Student: What are the starting molecules, and how do they sit together?

The target, a PAS fold-4 domain-containing protein from an unclassified Bacillus: MMTLVSNSNLSLNKENQLINHVDLHEVFNNMAEGCYYLNSKMEFVFINKAAEAMIEKPKKELIGVCMWNALPNYVNTDVYHYYNKAYNEQKIQSFETITEYSLIPYEIKVIPDQNGILAIFSNISER

The starting minibinder, 83 residues long: MKKIDIDKLSEKELDELIEVLIEELAKRGVVKIIKDDGVKIPQRKTKDGKYEVIDIFKSKNLSKKELVYAVIILILIAIEEQQ

The predicted pose of the binder on its target:
């Protein structure tokens, strides 16, 4: 029984082969947006290369570390507030923030699941 | 391994990719796919035993690209937990 149906013959969506041939880690690490996932203790589980560059710390220093301990300057910001709100209310949060160092405006979308939160960072300088 | 550039996909290609990724979530037990009026709706089991649509599929604040990223991460989490 076919569980996936495409309305086109596009090579991107070959049935039975697409997900088996997609390196999801490669897609995650080559995303333009910064992205990371925090568990219920707010410890880094996944972080992509764009997020490493924006944080200016390699993932080996972050994985397994509580974000508020690794990045204590964020504790007094909207980041702390909205991350906790997203997780505690189990509702997506979206907010804008400006980094202190480079004054780059970002939109952060915080997406909770039952075990943590996903953060996606979009540079909005061109809005 | 096939390399996909999410930023170069058309809206139709994004829709097709989203379907494939949702089926992968279902294969891994993260969601159960329920058809409603011909539309595939991924739902997770709540703690009271009912099924609900995951917020990322209900949110008006996510673009299709952002939805793709979110589903990819949910799959990666499931992979990590199953090892």
């Amino acid at each position: 029984m076919m569980t996936l149906v495409s309305n086109s013959n596009l090579s991107l969506n070959k049935e039975n082969q697409l997900i088996n041939h997609v390196d999801l880690h490669e897609v995650f690490n080559n995303m333009a947006e910064g992205c990371y996932y925090l568990n219920s203790k707010m410890e880094f589980v996944f972080i992509n290369k764009a997020a490493e560059a924006m944080i200016e710390k390699p993932k080996k220093e972050l994985i397994g570390v509580c974000m508020w301990n690794a990045l204590p300057n964020y504790v007094n910001t909207d980041v702390y507030h909205y991350y906790n709100k997203a997780y505690n209310e189990q509702k997506i949060q979206s907010f804008e923030t400006i980094t202190e160092y480079s004054l780059i405006p970002y939109e952060i979308k915080v997406i909770p699941d039952q075990n943590g939160i996903l953060a996606i960072f979009s540079n909005i300088s061109e809005r | 391994m096939k390399k996909i550039d999410i930023d170069k996909l058309s809206e139709k290609e994004l829709d097709e990719l989203i379907e494939v990724l949702i089926e992968e979530l279902a294969k891994r037990g993260v969601v159960k796919i329920i058809k409603d009026d011909g539309v595939k709706i991924p739902q997770r089991k709540t703690k009271d035993g009912k099924y609900e649509v995951i917020d990322i599929f209900k949110s008006k604040n996510l673009s299709k690209k952002e939805l793709v990223y979110a589903v990819i991460i949910l799959i990666l989490i499931a992979i990590e937990e199953q090892q």

Tutor: The binder's second helix lies across target Leu24, Phe28, Tyr37 and Phe46. Its N-terminus runs alongside target His21 to Asp23, and a loop reaches target Ile92 and Ile111. Every structure and effect here is computed rather than measured.

Student: What does the binder edit Ile73Ala do?

Tutor: It ranks about level with the start, which remains the parent sequence. In the second helix, Ile73 touches target Phe28, Cys35, Tyr37 and Leu118, whereas alanine touches Phe46 and Leu118. The binder shifts, perhaps making up for the smaller side chain.

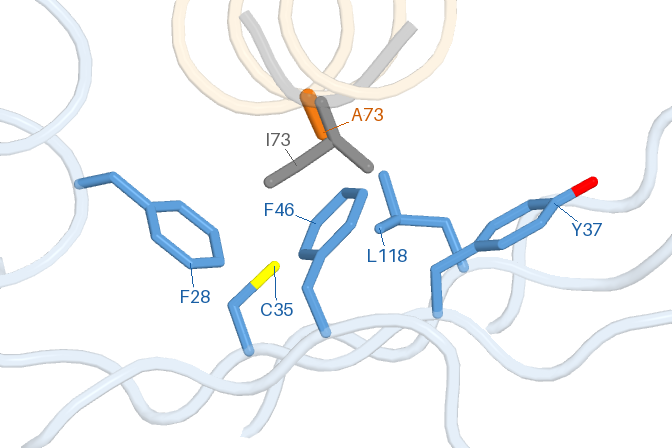
Ile73Ala near target Phe28, Tyr37 and Leu118, with the old side chain gray, the new one orange and target residues blue. The close-ups each come from a single predicted structure, whose polar contacts are dashed; the text goes by what most predictions agree on, which may be fewer bonds.

Student: And Glu24Lys + Glu66Asp?

Tutor: No real change is predicted, so neither is kept. Position 24, in the first helix, only grazes the target either way. In the second helix, the shorter Asp66 preserves the salt bridge to target Lys109 as the pose adjusts.

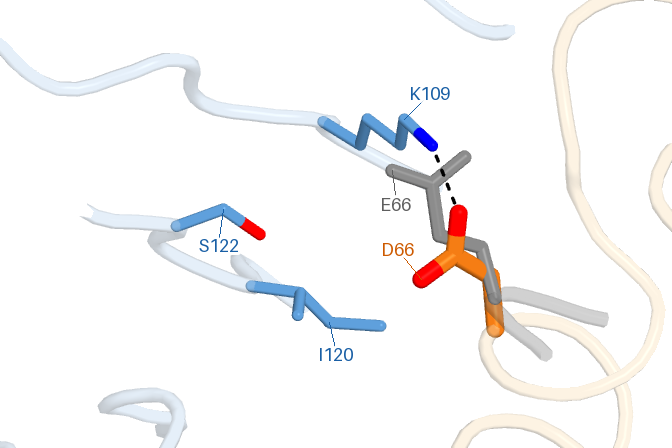
Glu66Asp beside target Lys109, Ile120 and Ser122.

Student: What about Asp55Pro?

Tutor: That is a predicted gain, and it enters the parent sequence. Asp55, in a loop, hardly reaches target Gln90 to Ile92, while proline rests against target Pro112. The pose moves, bringing binder Tyr69 onto target Ile120. Proline restricts the backbone and may steady this loop.

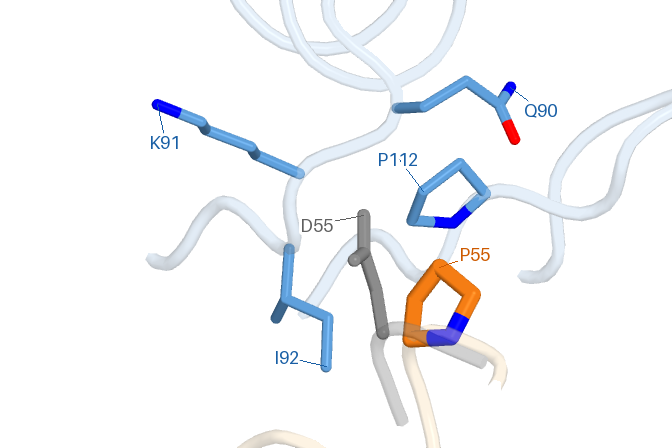
Asp55Pro with target Gln90, Lys91, Ile92 and Pro112.

Student: How does Glu13Asn + Leu76Ala fare?

Tutor: It ranks far worse and is dropped. Position 13, in the first helix, has little contact to lose. Leu76, in the second, nestles against target His25, Phe28 and Phe46, but alanine reaches only Phe46. Lost hydrophobic packing is the likelier cause, though the edits come together.

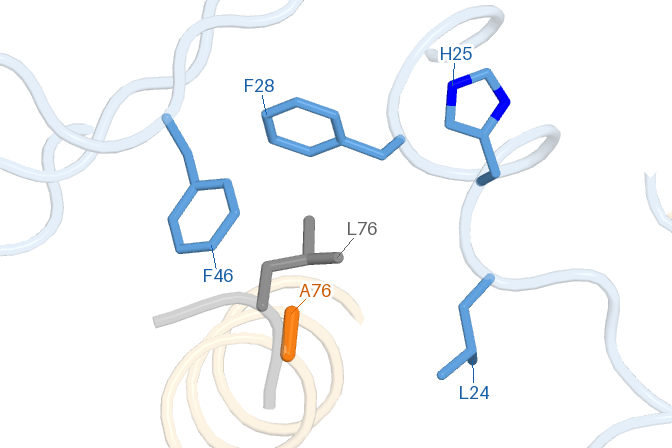
Leu76Ala facing target Leu24, His25, Phe28 and Phe46.

Student: And Ile41Leu + Leu76Val?

Tutor: This pair is much less likely to bind, by the model, so the parent sequence stands. Strand position 41 makes no lasting contact in either form. Val76 touches target Leu24 and Phe46 but misses His25 and Phe28. Valine is shorter and less suited to helices, and either could matter.

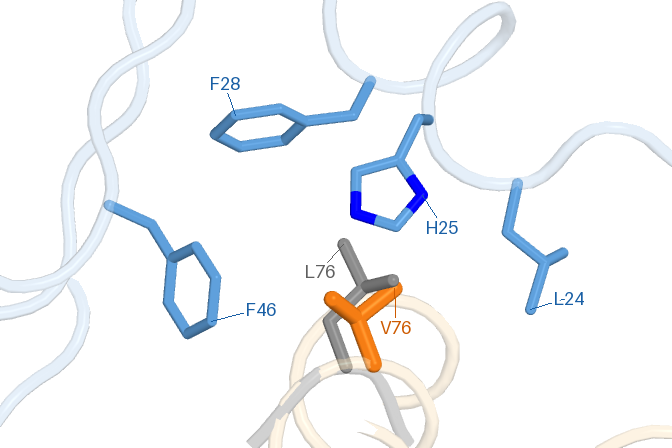
Leu76Val among target Leu24, His25, Phe28 and Phe46.

Student: What happens with Leu74Arg?

Tutor: It is predicted to destabilize the complex and is discarded. Leu74, in the second helix, only brushes target Asp113. Arginine forms a salt bridge there, but binder Arg44 loses its own bridge to that residue, and binder Tyr69 loses its hydrogen bond to target Glu33. The arginines may compete for one partner.

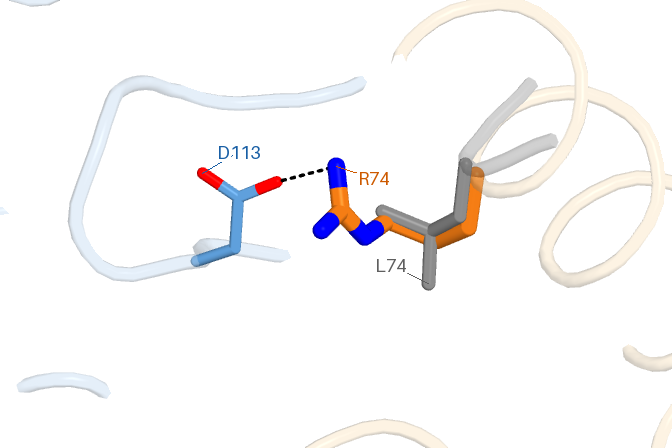
Leu74Arg next to target Asp113.

Student: What does the step Ile18Leu + Ile56Ala give?

Tutor: It ranks better, and both edits carry forward. Binder position 18, in the first helix, stays clear of the target, and trimming loop residue 56 gives up most of its contact with target Ile111. Meanwhile, binder Asp7 and Lys45 gain hydrogen bonds to target Ala32 and Gln114. The binder may settle more comfortably, but neither edit can be credited alone.

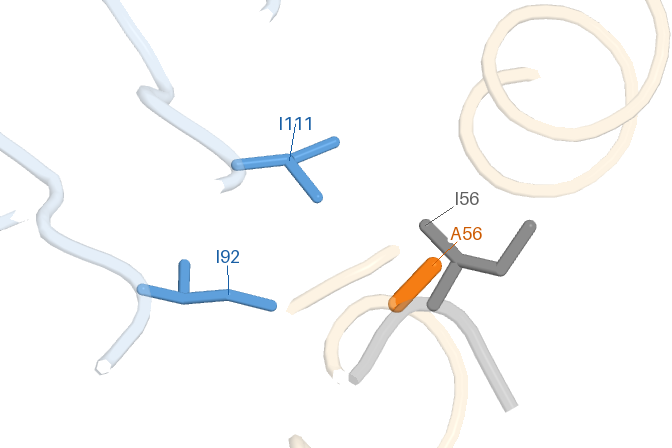
Ile56Ala near target Ile92 and Ile111.

Student: And Arg44Gln + Ile77Val?

Tutor: A large predicted loss follows, so the pair is left behind. From its strand, Arg44 hydrogen-bonds to target Gln90 and leans on Gln114; glutamine holds neither. In the second helix, Val77 still meets target Tyr37 and Phe46 as isoleucine does, which casts suspicion on losing the long, charged arginine.

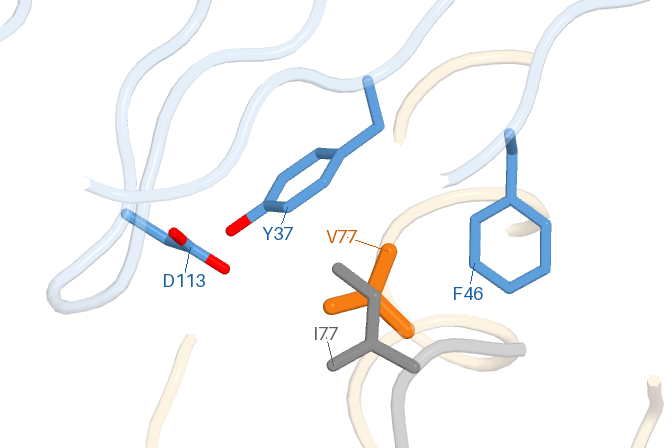
Ile77Val with target Tyr37, Phe46 and Asp113.

Student: What about Ala56Lys + Leu76Val?

Tutor: It ranks far worse and is not kept. The model cannot place the binder reliably, so there are no new contacts to read. Shortening Leu76 may again be responsible, though a lysine near the hydrophobic target Ile92 and Ile111 could contribute.

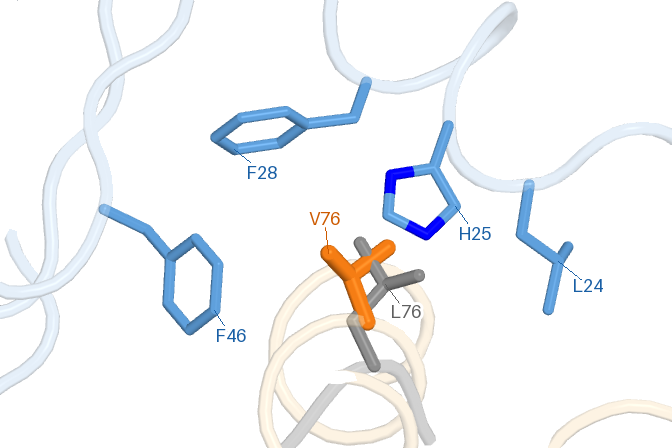
Leu76Val and target Leu24, His25, Phe28 and Phe46.

Student: How about Ala56Phe + Tyr69Phe?

Tutor: The model makes this less likely to bind, and the parent sequence stays. Phe56 reaches target Ile111, and Phe69, in the second helix, adds target Phe28 and Cys35 to the tyrosine's contacts. However, binder Pro55 and Ser59 come away from target Pro112 and Ile92. Bulk may disturb the loop, although the missing hydroxyl could also count.

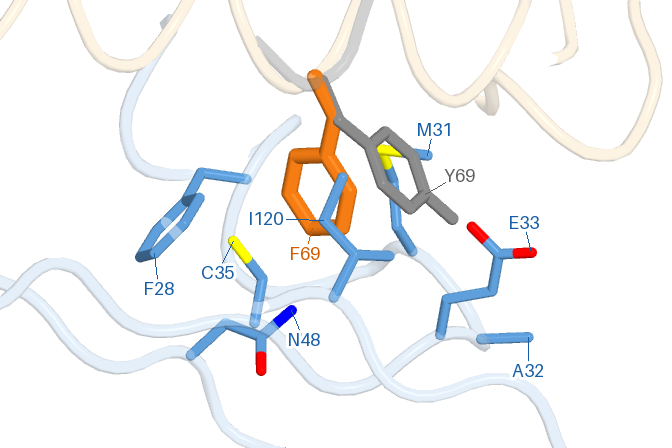
Tyr69Phe amid target Phe28, Met31, Glu33, Cys35 and Ile120.

Student: And Thr46Asn + Ile77Val?

Tutor: These are predicted to stabilize the complex, and both join the parent sequence. Binder strand position 46 skims target Gln114 before and after, and Val77 retains target Tyr37 and Phe46. Binder Leu74 now rests on target Asp113, but the contacts do not really explain the gain. Valine's acceptance here further implicates Arg44Gln in the earlier loss.

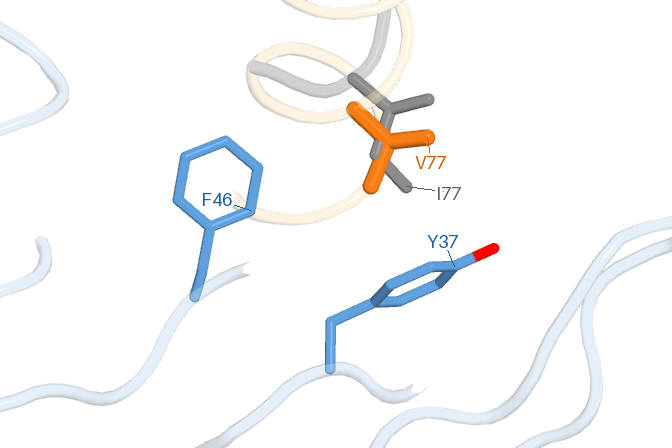
Ile77Val against target Tyr37 and Phe46.

Student: What does Lys3Ser do?

Tutor: The ranking hardly moves, and lysine stays. Its starting salt bridge to target Glu26 is already absent from the parent sequence's complex, and serine finds no partner from this loop either.

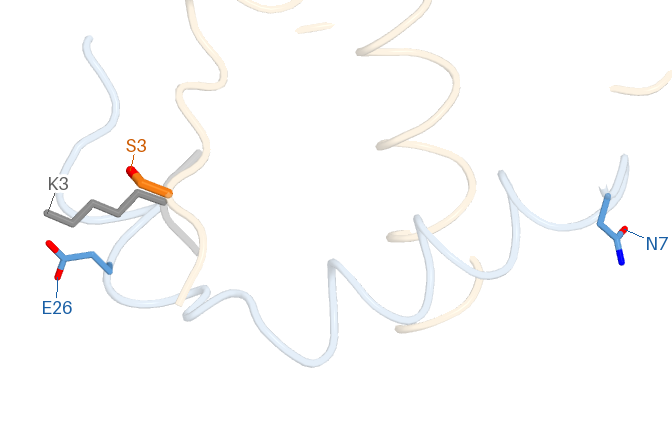
Lys3Ser near target Asn7 and Glu26.

Student: And Val20Ser + Leu76Phe?

Tutor: This is about as likely to bind, by the model, and is not adopted. In the first helix, Ser20 lets go of target Ile19. Phe76 covers target Leu24, His25, Phe28 and Phe46 just as leucine does, suggesting that this patch accepts another large hydrophobic side chain.

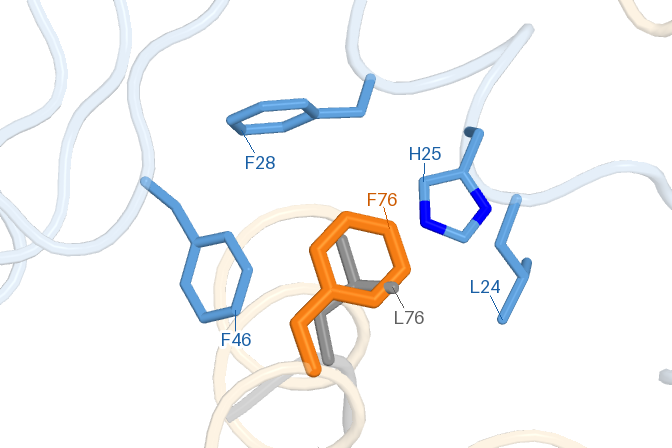
Leu76Phe against target Leu24, His25, Phe28 and Phe46.

Student: What about Lys3Arg?

Tutor: There is no appreciable predicted gain or loss, so the parent sequence holds. Like lysine and serine, arginine has no persistent target contact here.

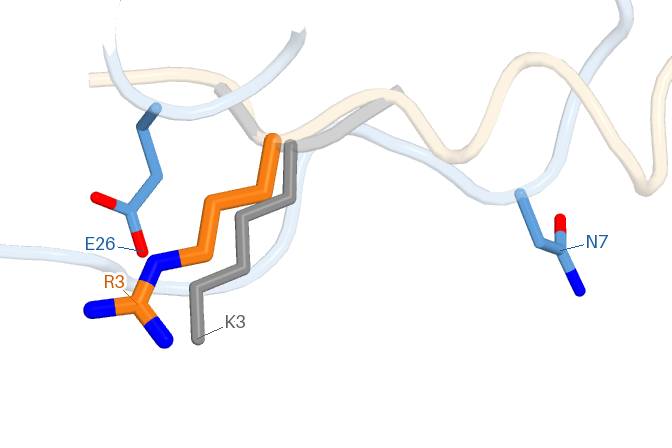
Lys3Arg with target Asn7 and Glu26.

Student: And Glu16Asp?

Tutor: It ranks much the same and is set aside. Glu16, in the first helix, barely reaches target Met2, Thr3 and Leu12, so the shorter acid probably forfeits little by falling out of range.

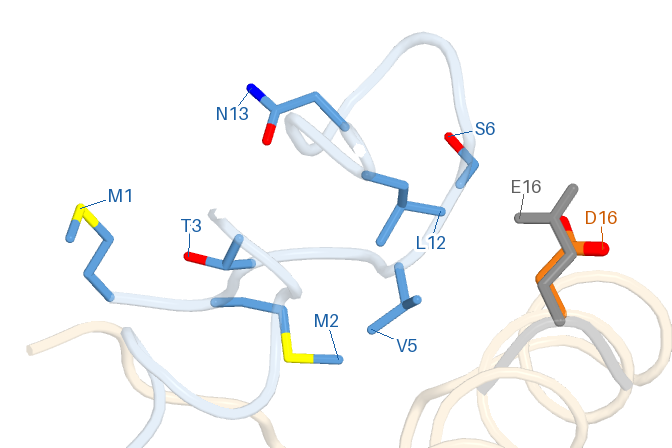
Glu16Asp near target Met2, Thr3 and Leu12.

Student: What comes of Ala70Met + Ile72Glu?

Tutor: It is predicted to destabilize the complex severely and is rejected. No dependable arrangement emerges. In the parent sequence's second helix, Ile72 lies on target Leu24 and Met31, while Ala70 sits just off target Ile111 and Leu118. Glutamate could bury a charge against hydrophobic residues, and methionine could crowd the interface; this step cannot separate them.

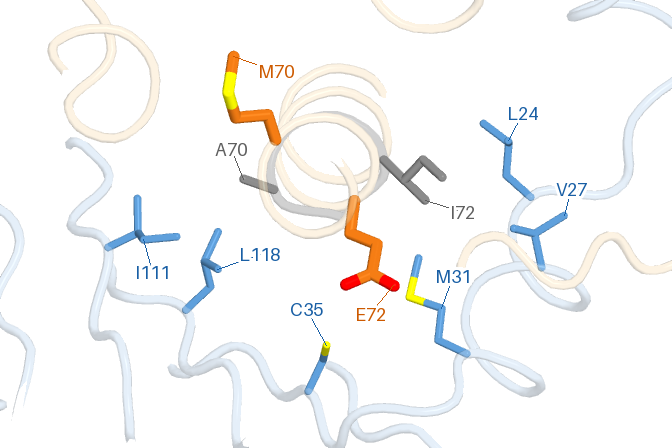
Ala70Met + Ile72Glu laid onto the parent sequence's pose, with target Leu24, Met31, Ile111 and Leu118.

Student: And Asp7Glu + Lys27Arg?

Tutor: The prediction is essentially unchanged, and neither is retained. In its loop, Glu7 loses aspartate's hydrogen bond to the backbone of target Ala32, while first-helix position 27 stays out of contact. Binder Tyr69 also sheds some packing, so these contacts seem dispensable in this setting.

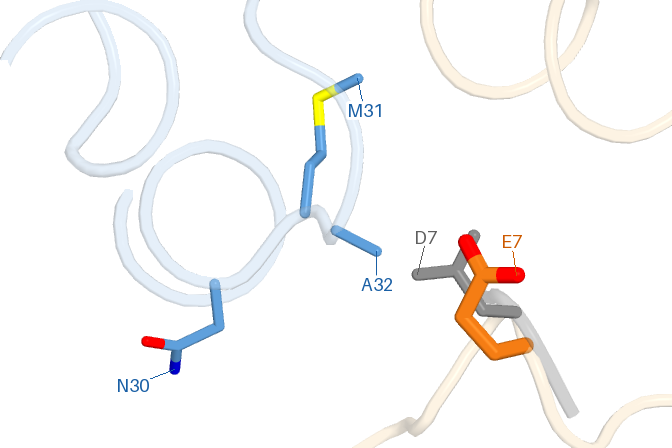
Asp7Glu beside target Asn30, Met31 and Ala32.

Student: What about Met1Lys + Leu62Met?

Tutor: It ranks alongside the parent sequence, which stays. Lys1 lies along target His21 to Asp23 as methionine does. In the loop, Met62 leaves target Lys109 but keeps Ile92 and Ile111, as suits another hydrophobic side chain.

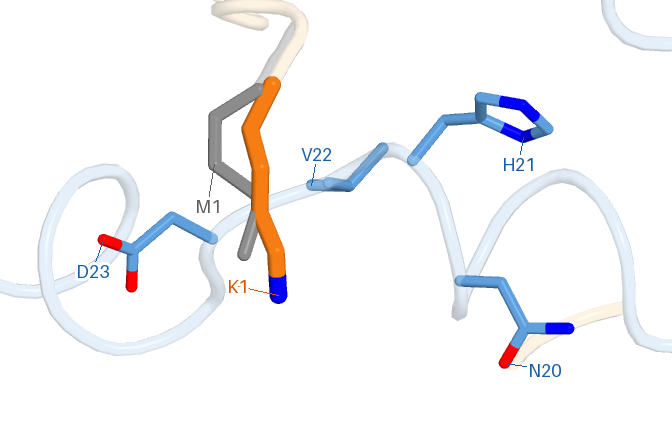
Met1Lys alongside target His21, Val22 and Asp23.

Student: Which design comes out best overall?

Tutor: The one carrying Ile18Leu + Thr46Asn + Asp55Pro + Ile56Ala + Ile77Val. It ranks far better than the start, and its predicted interface is confident.

Its sequence: MKKIDIDKLSEKELDELLEVLIEELAKRGVVKIIKDDGVKIPQRKNKDGKYEVIPAFKSKNLSKKELVYAVIILILVAIEEQQ

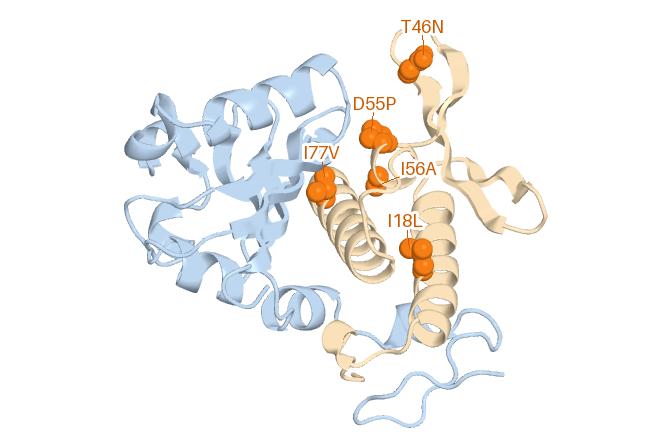
The final complex, with the target pale blue, the binder pale orange and side chains that differ from the start as orange spheres.

Student: So what does this target want from a binder?

Tutor: The predictions favor a hydrophobic helix face, with leucine or phenylalanine at binder position 76 covering target Leu24, His25, Phe28 and Phe46. Around it, they support isoleucine at 72, a small residue at 70 and valine at 77, while 73 tolerates alanine. At the edge, they favor Arg44 near target Asp113 and Gln114, Pro55 against target Pro112, and probably a small residue at 56. Either acid at binder 66 pairs with target Lys109, and a hydrophobic residue at binder 62 fits target Ile92 and Ile111.

They argue against a second arginine at 74. Less certainly, since those edits come in pairs, they also discourage shrinking 76, replacing Arg44, enlarging 56 or 70, and putting a charge at 72.